# Shaping a minibinder against ribonuclease P protein

The target was the ribonuclease P protein component from Candidatus Aminicenantes.

Target sequence: MDERLRPVERIRRKKDFIELYRKGRRLRGRYFHLVFQPNGLEYSRMAVVVSRKIGKATVRNRLKRLVRELFRRNKNFLPGPLDLIFIAQGDAGERNREELAADFMAVLQKLAS

Starting binder sequence: MTEKELQKMLKEIKALIKKFNKFADKAGEYVVELEKANDPLGKELDLALNIVSFDLDNHKAWIEEQIDKIEAAQ

All structures and outcomes described here were computed from models of the binding interface, and none was measured.

## The central helix 2 surface and the edge of helix 1

The first candidate carried L47M and D55N, both in helix 2, and was predicted to bind more weakly than the starting design. Leu47 had rested against the target's Tyr21, and methionine reached Phe17 as well. Asn55, however, lost the aspartate's salt bridge to target Lys14 and found no lasting replacement. Leaving that position without a partner may have outweighed the added hydrophobic contact. The starting design remained the template, the sequence on which further mutations were made.

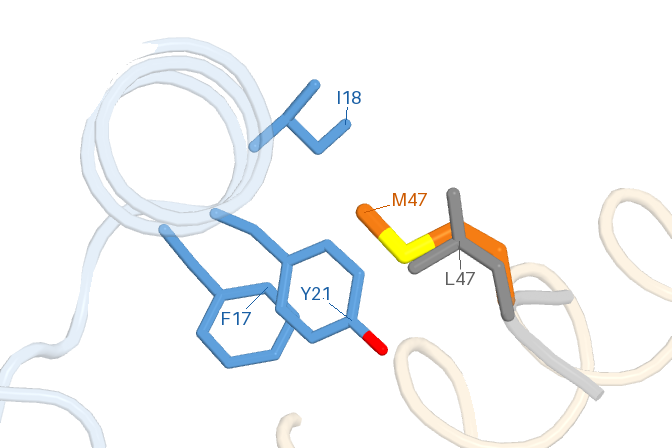
L47M beside target Phe17, Ile18 and Tyr21, with the old side chain gray, the new one orange and target residues blue. In every panel, a dashed line is a polar contact in that particular model; the discussion ignores those that don't recur across predictions.

With N50A in helix 2, predicted binding was improved. Asn50 had touched target Val49 and hydrogen-bonded to Arg52, whereas alanine only grazed them. Elsewhere, binder Val31, Asp46 and Ser53 gained contacts with target Lys53, Ser51 and Lys64, respectively, although binder Leu49 lost a backbone hydrogen bond and Asp68 a salt bridge. The smaller side chain probably let its neighbors settle closer. This candidate became the template.

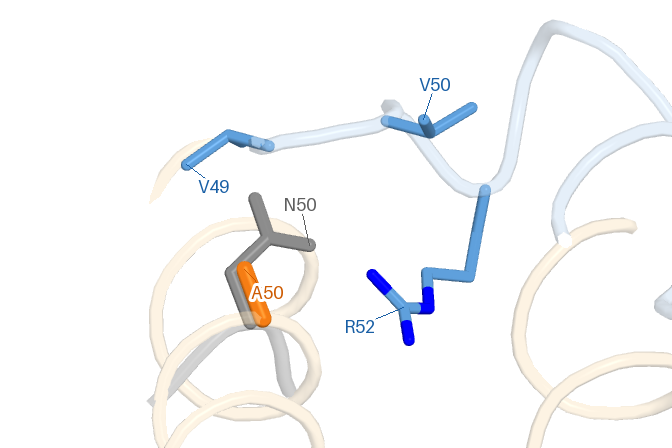
N50A beside target Val49, Val50 and Arg52.

The helix 1 mutation N21V greatly reduced predicted binding and was discarded. Asn21 had lain against target Ala57, but the variant could not be placed reliably on the target. A branched, nonpolar side chain may be ill suited to a site bordered by the target's polar Arg60 and Asn61.

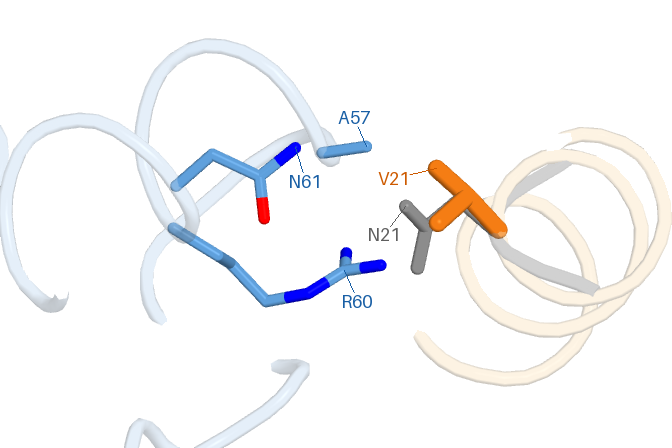
N21V laid onto the earlier design's pose, near target Ala57, Arg60 and Asn61.

## Along helix 2 toward the target's N-terminal segment

Combining D57G and E65L gave a candidate predicted to bind far more weakly than the template. Glycine gave up Asp57's salt bridges to target Lys64 and Arg68, while Leu65 stayed against target Pro7 but lost the bridge to Arg12. Removing acids from such a basic surface was a likely cause, and glycine may also have destabilized the helix.

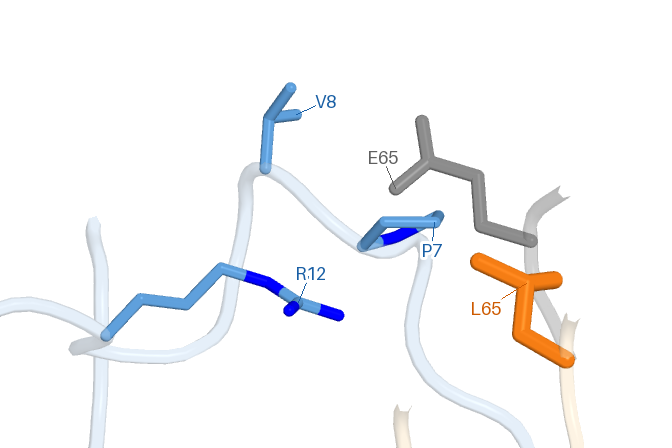
E65L with target Pro7, Val8 and Arg12.

Predicted binding was reduced by A50Y together with E65W. Tyr50 reached target Phe17, Tyr21 and Val49, and Trp65 lay against target Arg6 and Pro7 without the former bridge to Arg12. Although new salt bridges formed elsewhere, binder Asp25, Val31 and Glu35 all lost contacts, suggesting that the bulky rings displaced helix 1. Neither mutation was kept.

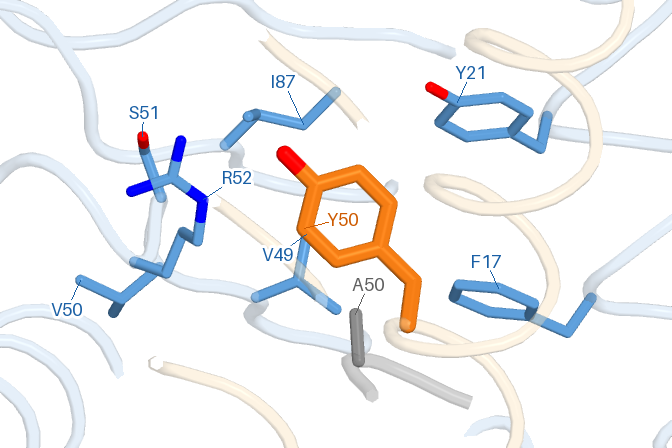
A50Y among target residues including Phe17, Tyr21, Val49 and Arg52.

The A61I candidate was predicted to bind more weakly and was set aside. Isoleucine met target Arg10 just as alanine had. Binder Leu49 recovered its backbone hydrogen bond to target Arg52, but binder Asp57, a turn from the mutation, lost its salt bridge to target Arg68. The extra bulk apparently disturbed a neighbor without finding a new partner.

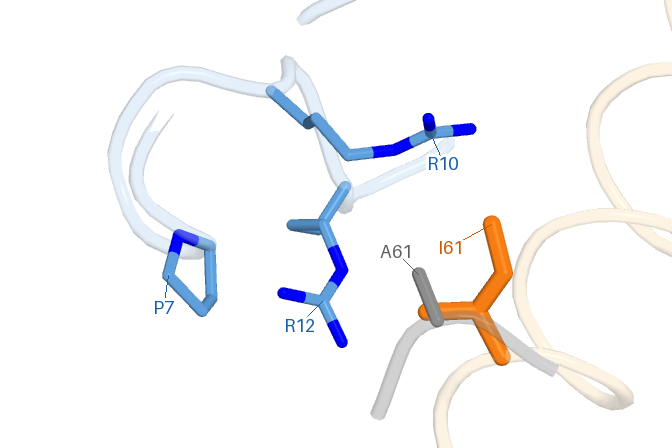
A61I near target Pro7, Arg10 and Arg12.

Together, A24G, L49V and E65D left predicted binding essentially unchanged, and the template was retained. Position 24 in helix 1 still only skimmed target Arg52 and Arg60, and Val49 preserved leucine's contact with Arg52. The shorter Asp65 touched target Pro7 but no longer paired with Arg12. New interactions, including a salt bridge from binder Glu64 to target Arg4, may have compensated.

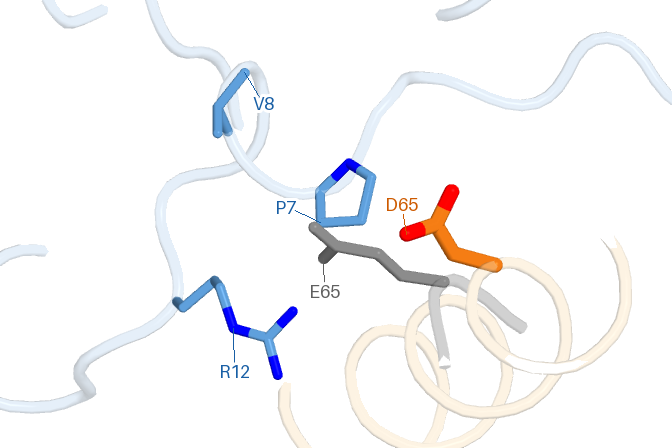
E65D near target Pro7, Val8 and Arg12.

Pairing F20S in helix 1 with N58I in helix 2 reduced predicted binding, so both were dropped. Ser20 lost phenylalanine's marginal contact with target Arg52. Asn58 had hydrogen-bonded to the backbone of target Ile11 and Arg12, whereas isoleucine could only lean on Arg12. Exposed loop backbone favors polar partners, which plausibly explains the loss, though F20S may have contributed.

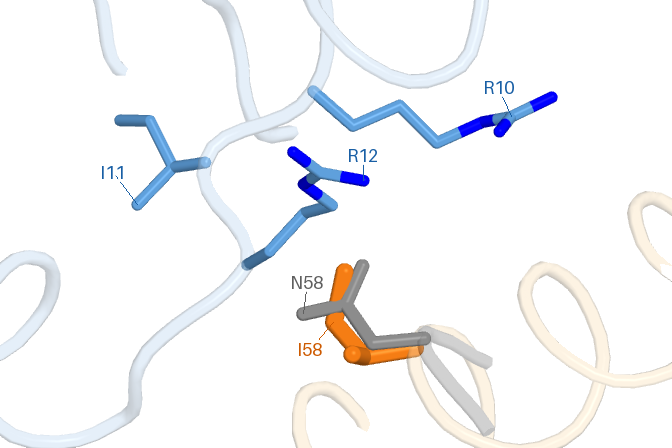
N58I alongside target Arg10, Ile11 and Arg12.

For D55L with E65K, the prediction was much weaker binding. Leu55 scarcely reached target Lys14, the aspartate's former salt-bridge partner. Lys65 still touched target Pro7 but put a positive charge beside Arg12. Turning attraction into repulsion probably compounded the loss at position 55, and the template stood.

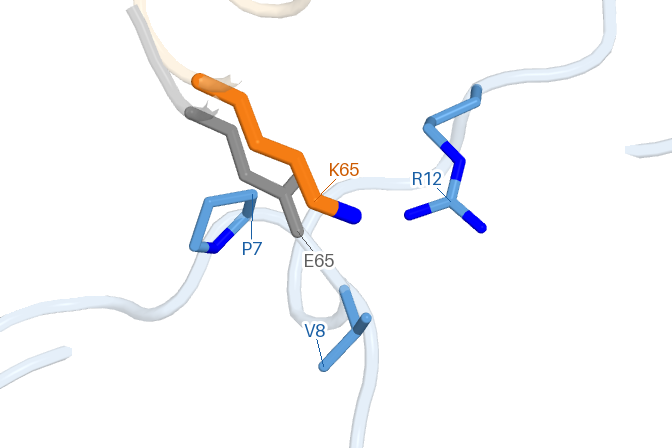
E65K with target Pro7, Val8 and Arg12.

## Both helices around target Arg52

A candidate bearing A24L, E35Y and D57A was predicted to bind far more weakly and was not pursued. No dependable bound arrangement emerged, so its new contacts were unknown. In the template, Glu35 had paired with target Lys53, Asp57 had paired with target Lys64 and Arg68, and Ala24 had faced target Arg52 and Arg60. Poorer charge complementarity was a reasonable, unproven explanation.

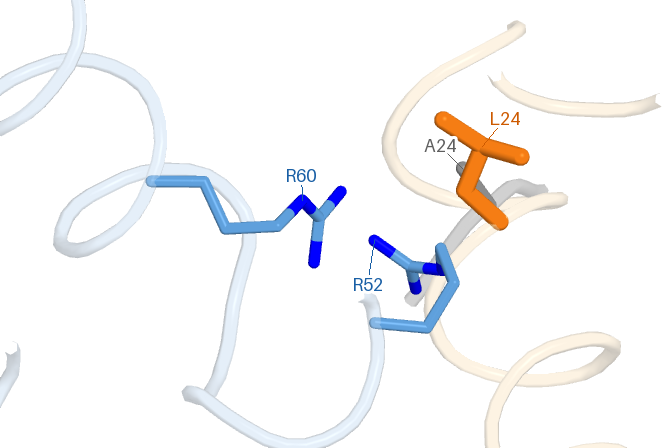
A24L near target Arg52 and Arg60.

Predicted binding was about the same after D46E in helix 2. Asp46 had hydrogen-bonded to target Ser51 and the backbone of Arg52, while the longer glutamate merely brushed target Tyr21. Binder Asp25 and Val31 also lost contacts, as Ala24 and Leu47 gained others. These changes did not clearly explain the neutral result. The template kept Asp46.

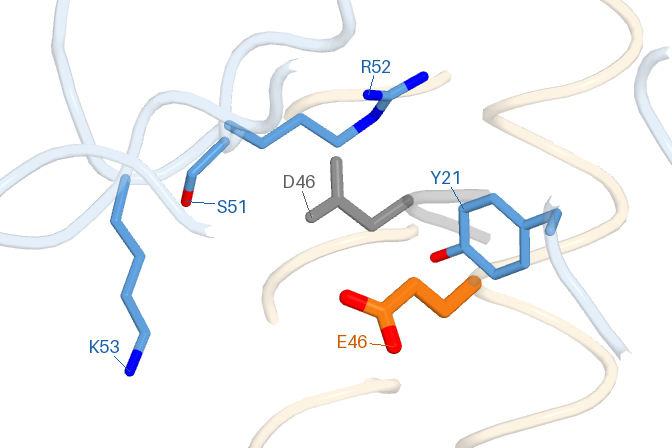
D46E among target Tyr21, Ser51, Arg52 and Lys53.

Introducing G28D into helix 1 sharply reduced predicted binding. Gly28 had made only glancing contact with target Arg52, and the variant yielded no trustworthy complex. An acid might seem suited to this basic neighborhood, but there may have been no room for a side chain. Glycine was retained.

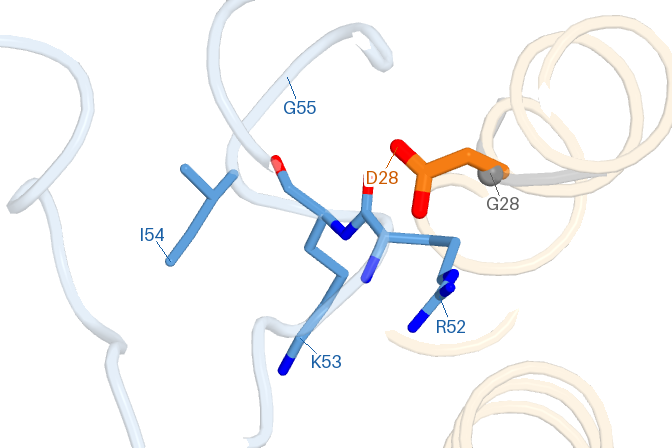
G28D laid onto the earlier design's pose, beside target Arg52, Lys53, Ile54 and Gly55.

The candidate with A24D and D55Q was predicted to bind more tightly. Where alanine had hardly reached target Arg52 and Arg60, Asp24 formed salt bridges with both. Gln55 exchanged the bridge to target Lys14 for a hydrogen bond to the backbone of Arg12. Among other gains and losses, binder Asp46 also paired with target Arg52. Better charge matching around the arginines probably helped, although neither mutation was tested alone. Both entered the template.

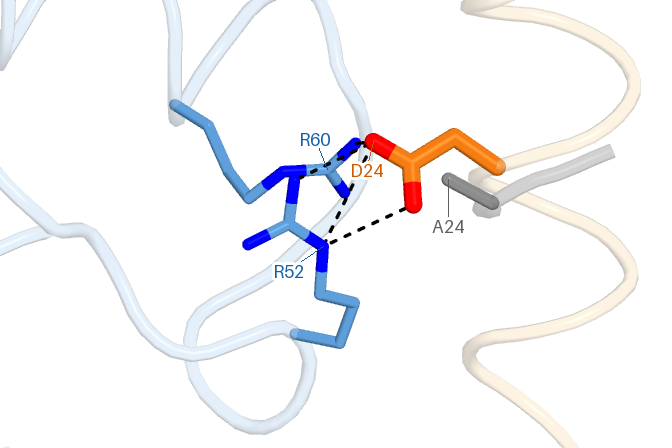
A24D near target Arg52 and Arg60.

On this new template, D46E with A50Q reduced predicted binding. Glu46 kept the salt bridge to target Arg52 but lost the hydrogen bonds to Ser51 and the Arg52 backbone. Gln50 preserved the contact with target Val49 and added a hydrogen bond to the Val50 backbone. Meanwhile, binder Val32 and Glu35 let go of target Lys53, perhaps because the longer side chains pushed that region away. Neither mutation was carried forward.

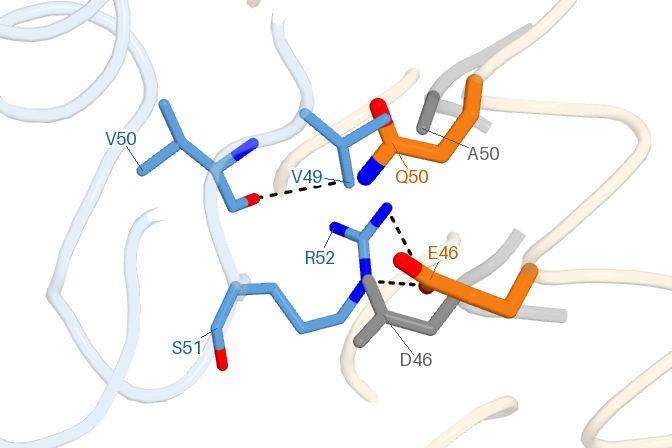
D46E and A50Q along target Val49, Val50, Ser51 and Arg52.

Much weaker binding was predicted for the helix 2 combination D46H, S53Y and A61M, which was discarded. The original residues had engaged target Ser51 and Arg52, Lys64, and Arg10, respectively. The variant's placement was too uncertain to reveal new contacts, but enlarging all three side chains may have crowded a closely fitting surface.

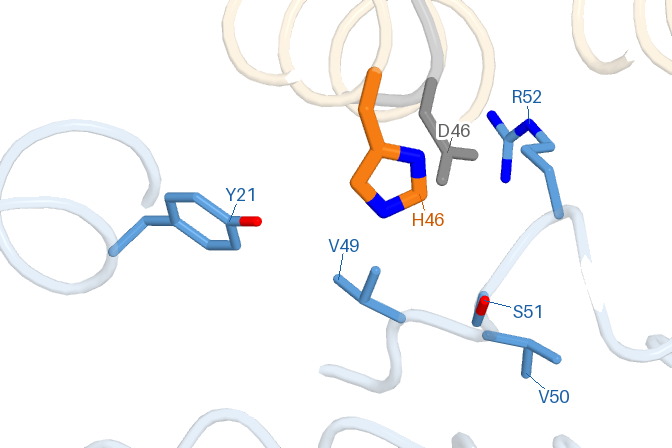
D46H among target Tyr21, Val49, Val50, Ser51 and Arg52.

## The hydrophobic center and its polar borders

With N21D, A50S and F54M, predicted binding was greatly improved, and the candidate became the template. Asp21 stayed against target Ala57 and added a hydrogen bond to Asn61. Ser50 kept touching target Val49 while hydrogen-bonding to Arg52, as did the backbone of binder Asp46. Met54 took over phenylalanine's contact with target Phe17. Adding polar bonds with little extra bulk may have explained the gain, but the mutations' separate shares were unknown.

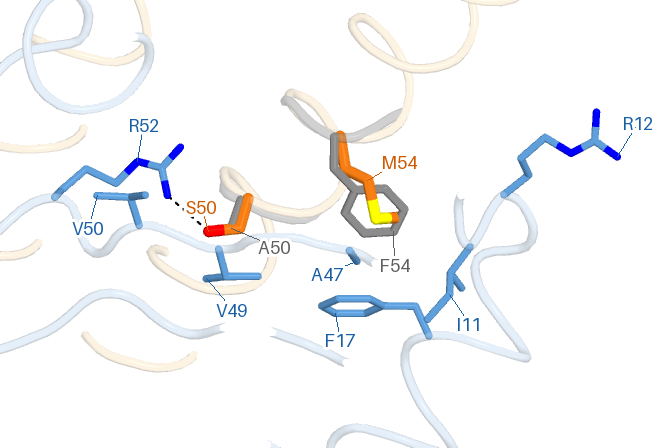
F54M and A50S among target residues including Ile11, Phe17, Val49 and Arg52.

The mutations D24V, D46S and N58D produced a candidate predicted to bind far more weakly, and none was kept. It could not be positioned with confidence, leaving only the old contacts as clues. Valine could not reproduce Asp24's salt bridges to target Arg52 and Arg60, and serine lacked the charge Asp46 had offered Arg52. Unlike asparagine, Asp58 could not donate a side-chain hydrogen bond, which may have mattered at the backbone of target Ile11.

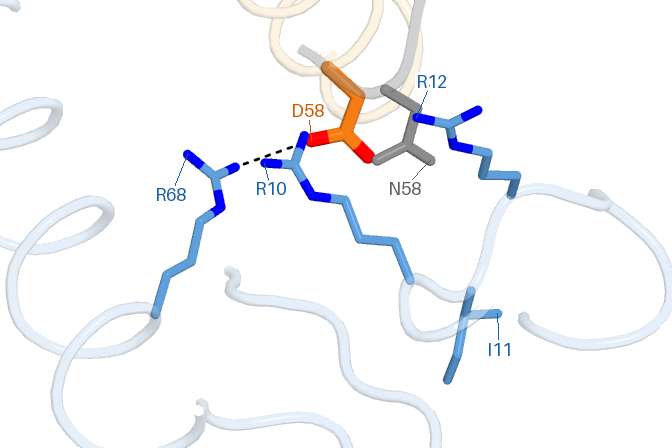
N58D near target Arg10, Ile11, Arg12 and Arg68.

Predicted binding fell steeply with D25L and D46Q, leaving the template as it was. Asp25 had touched target Lys56, bonded to the Ala57 backbone and paired with Arg60, whereas leucine met only target Gly55. Gln46 lost the aspartate's network with target Ser51 and Arg52, and binder Val32 and Glu35 parted from target Lys53. Removing an acid from each helix seemed to loosen this whole region.

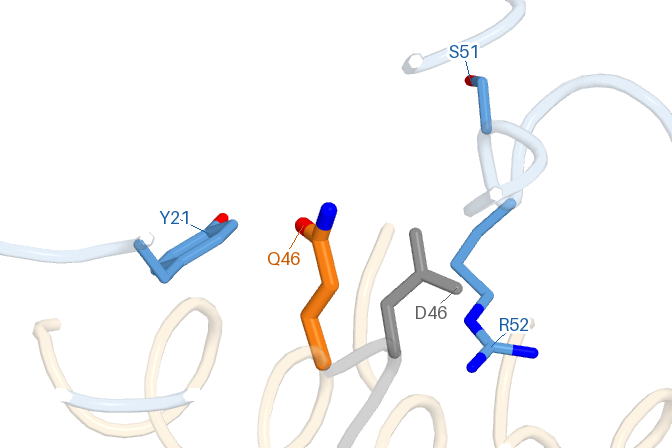
D46Q beside target Tyr21, Ser51 and Arg52.

## The interface as a whole

The best design differed from the start by N21D, A24D, N50S, F54M and D55Q. It was predicted to bind far more tightly than the starting binder, through a confidently modelled interface.

Final binder sequence: MTEKELQKMLKEIKALIKKFDKFDDKAGEYVVELEKANDPLGKELDLALSIVSMQLDNHKAWIEEQIDKIEAAQ

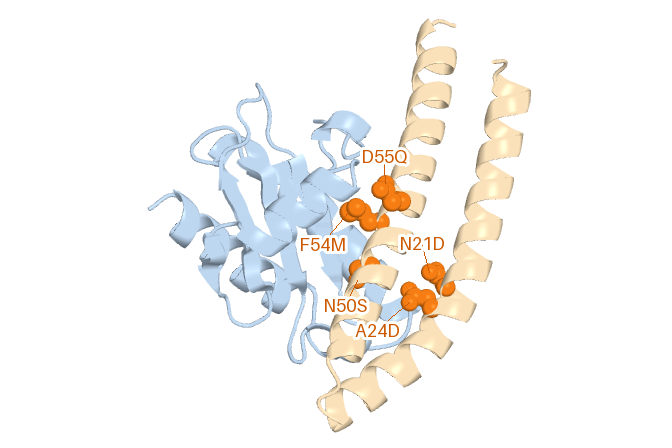
The final complex, with the target pale blue, the binder pale orange and side chains that differ from the start as orange spheres.

The predictions favored an acidic binder face against this basic target. On helix 1, Asp24 and Asp25 served the target's Arg52 and Arg60 patch, while Glu29 and Glu35 met target Lys56 and Lys53. On helix 2, Asp46 engaged target Ser51 and Arg52, Asp57 bridged to target Lys64 and Arg68, and Glu64, Glu65 and Asp68 faced the target's N-terminal arginines.

At the center, the favored design laid hydrophobic Leu47, Ile51 and Met54 over the patch around target Phe17. Around it, the predictions preferred hydrogen-bonding side chains at binder positions 21, 55 and 58, and small residues elsewhere: glycine at 28, alanine or serine at 50, and alanine at 61.

They disfavored bulk at those small positions, as well as combinations that replaced salt-bridging acids with nonpolar residues or set a positive charge beside target Arg12. Many of these preferences rested on grouped mutations, but one pattern recurred: a larger side chain could gain local contacts while the candidate lost others and was predicted to bind more weakly.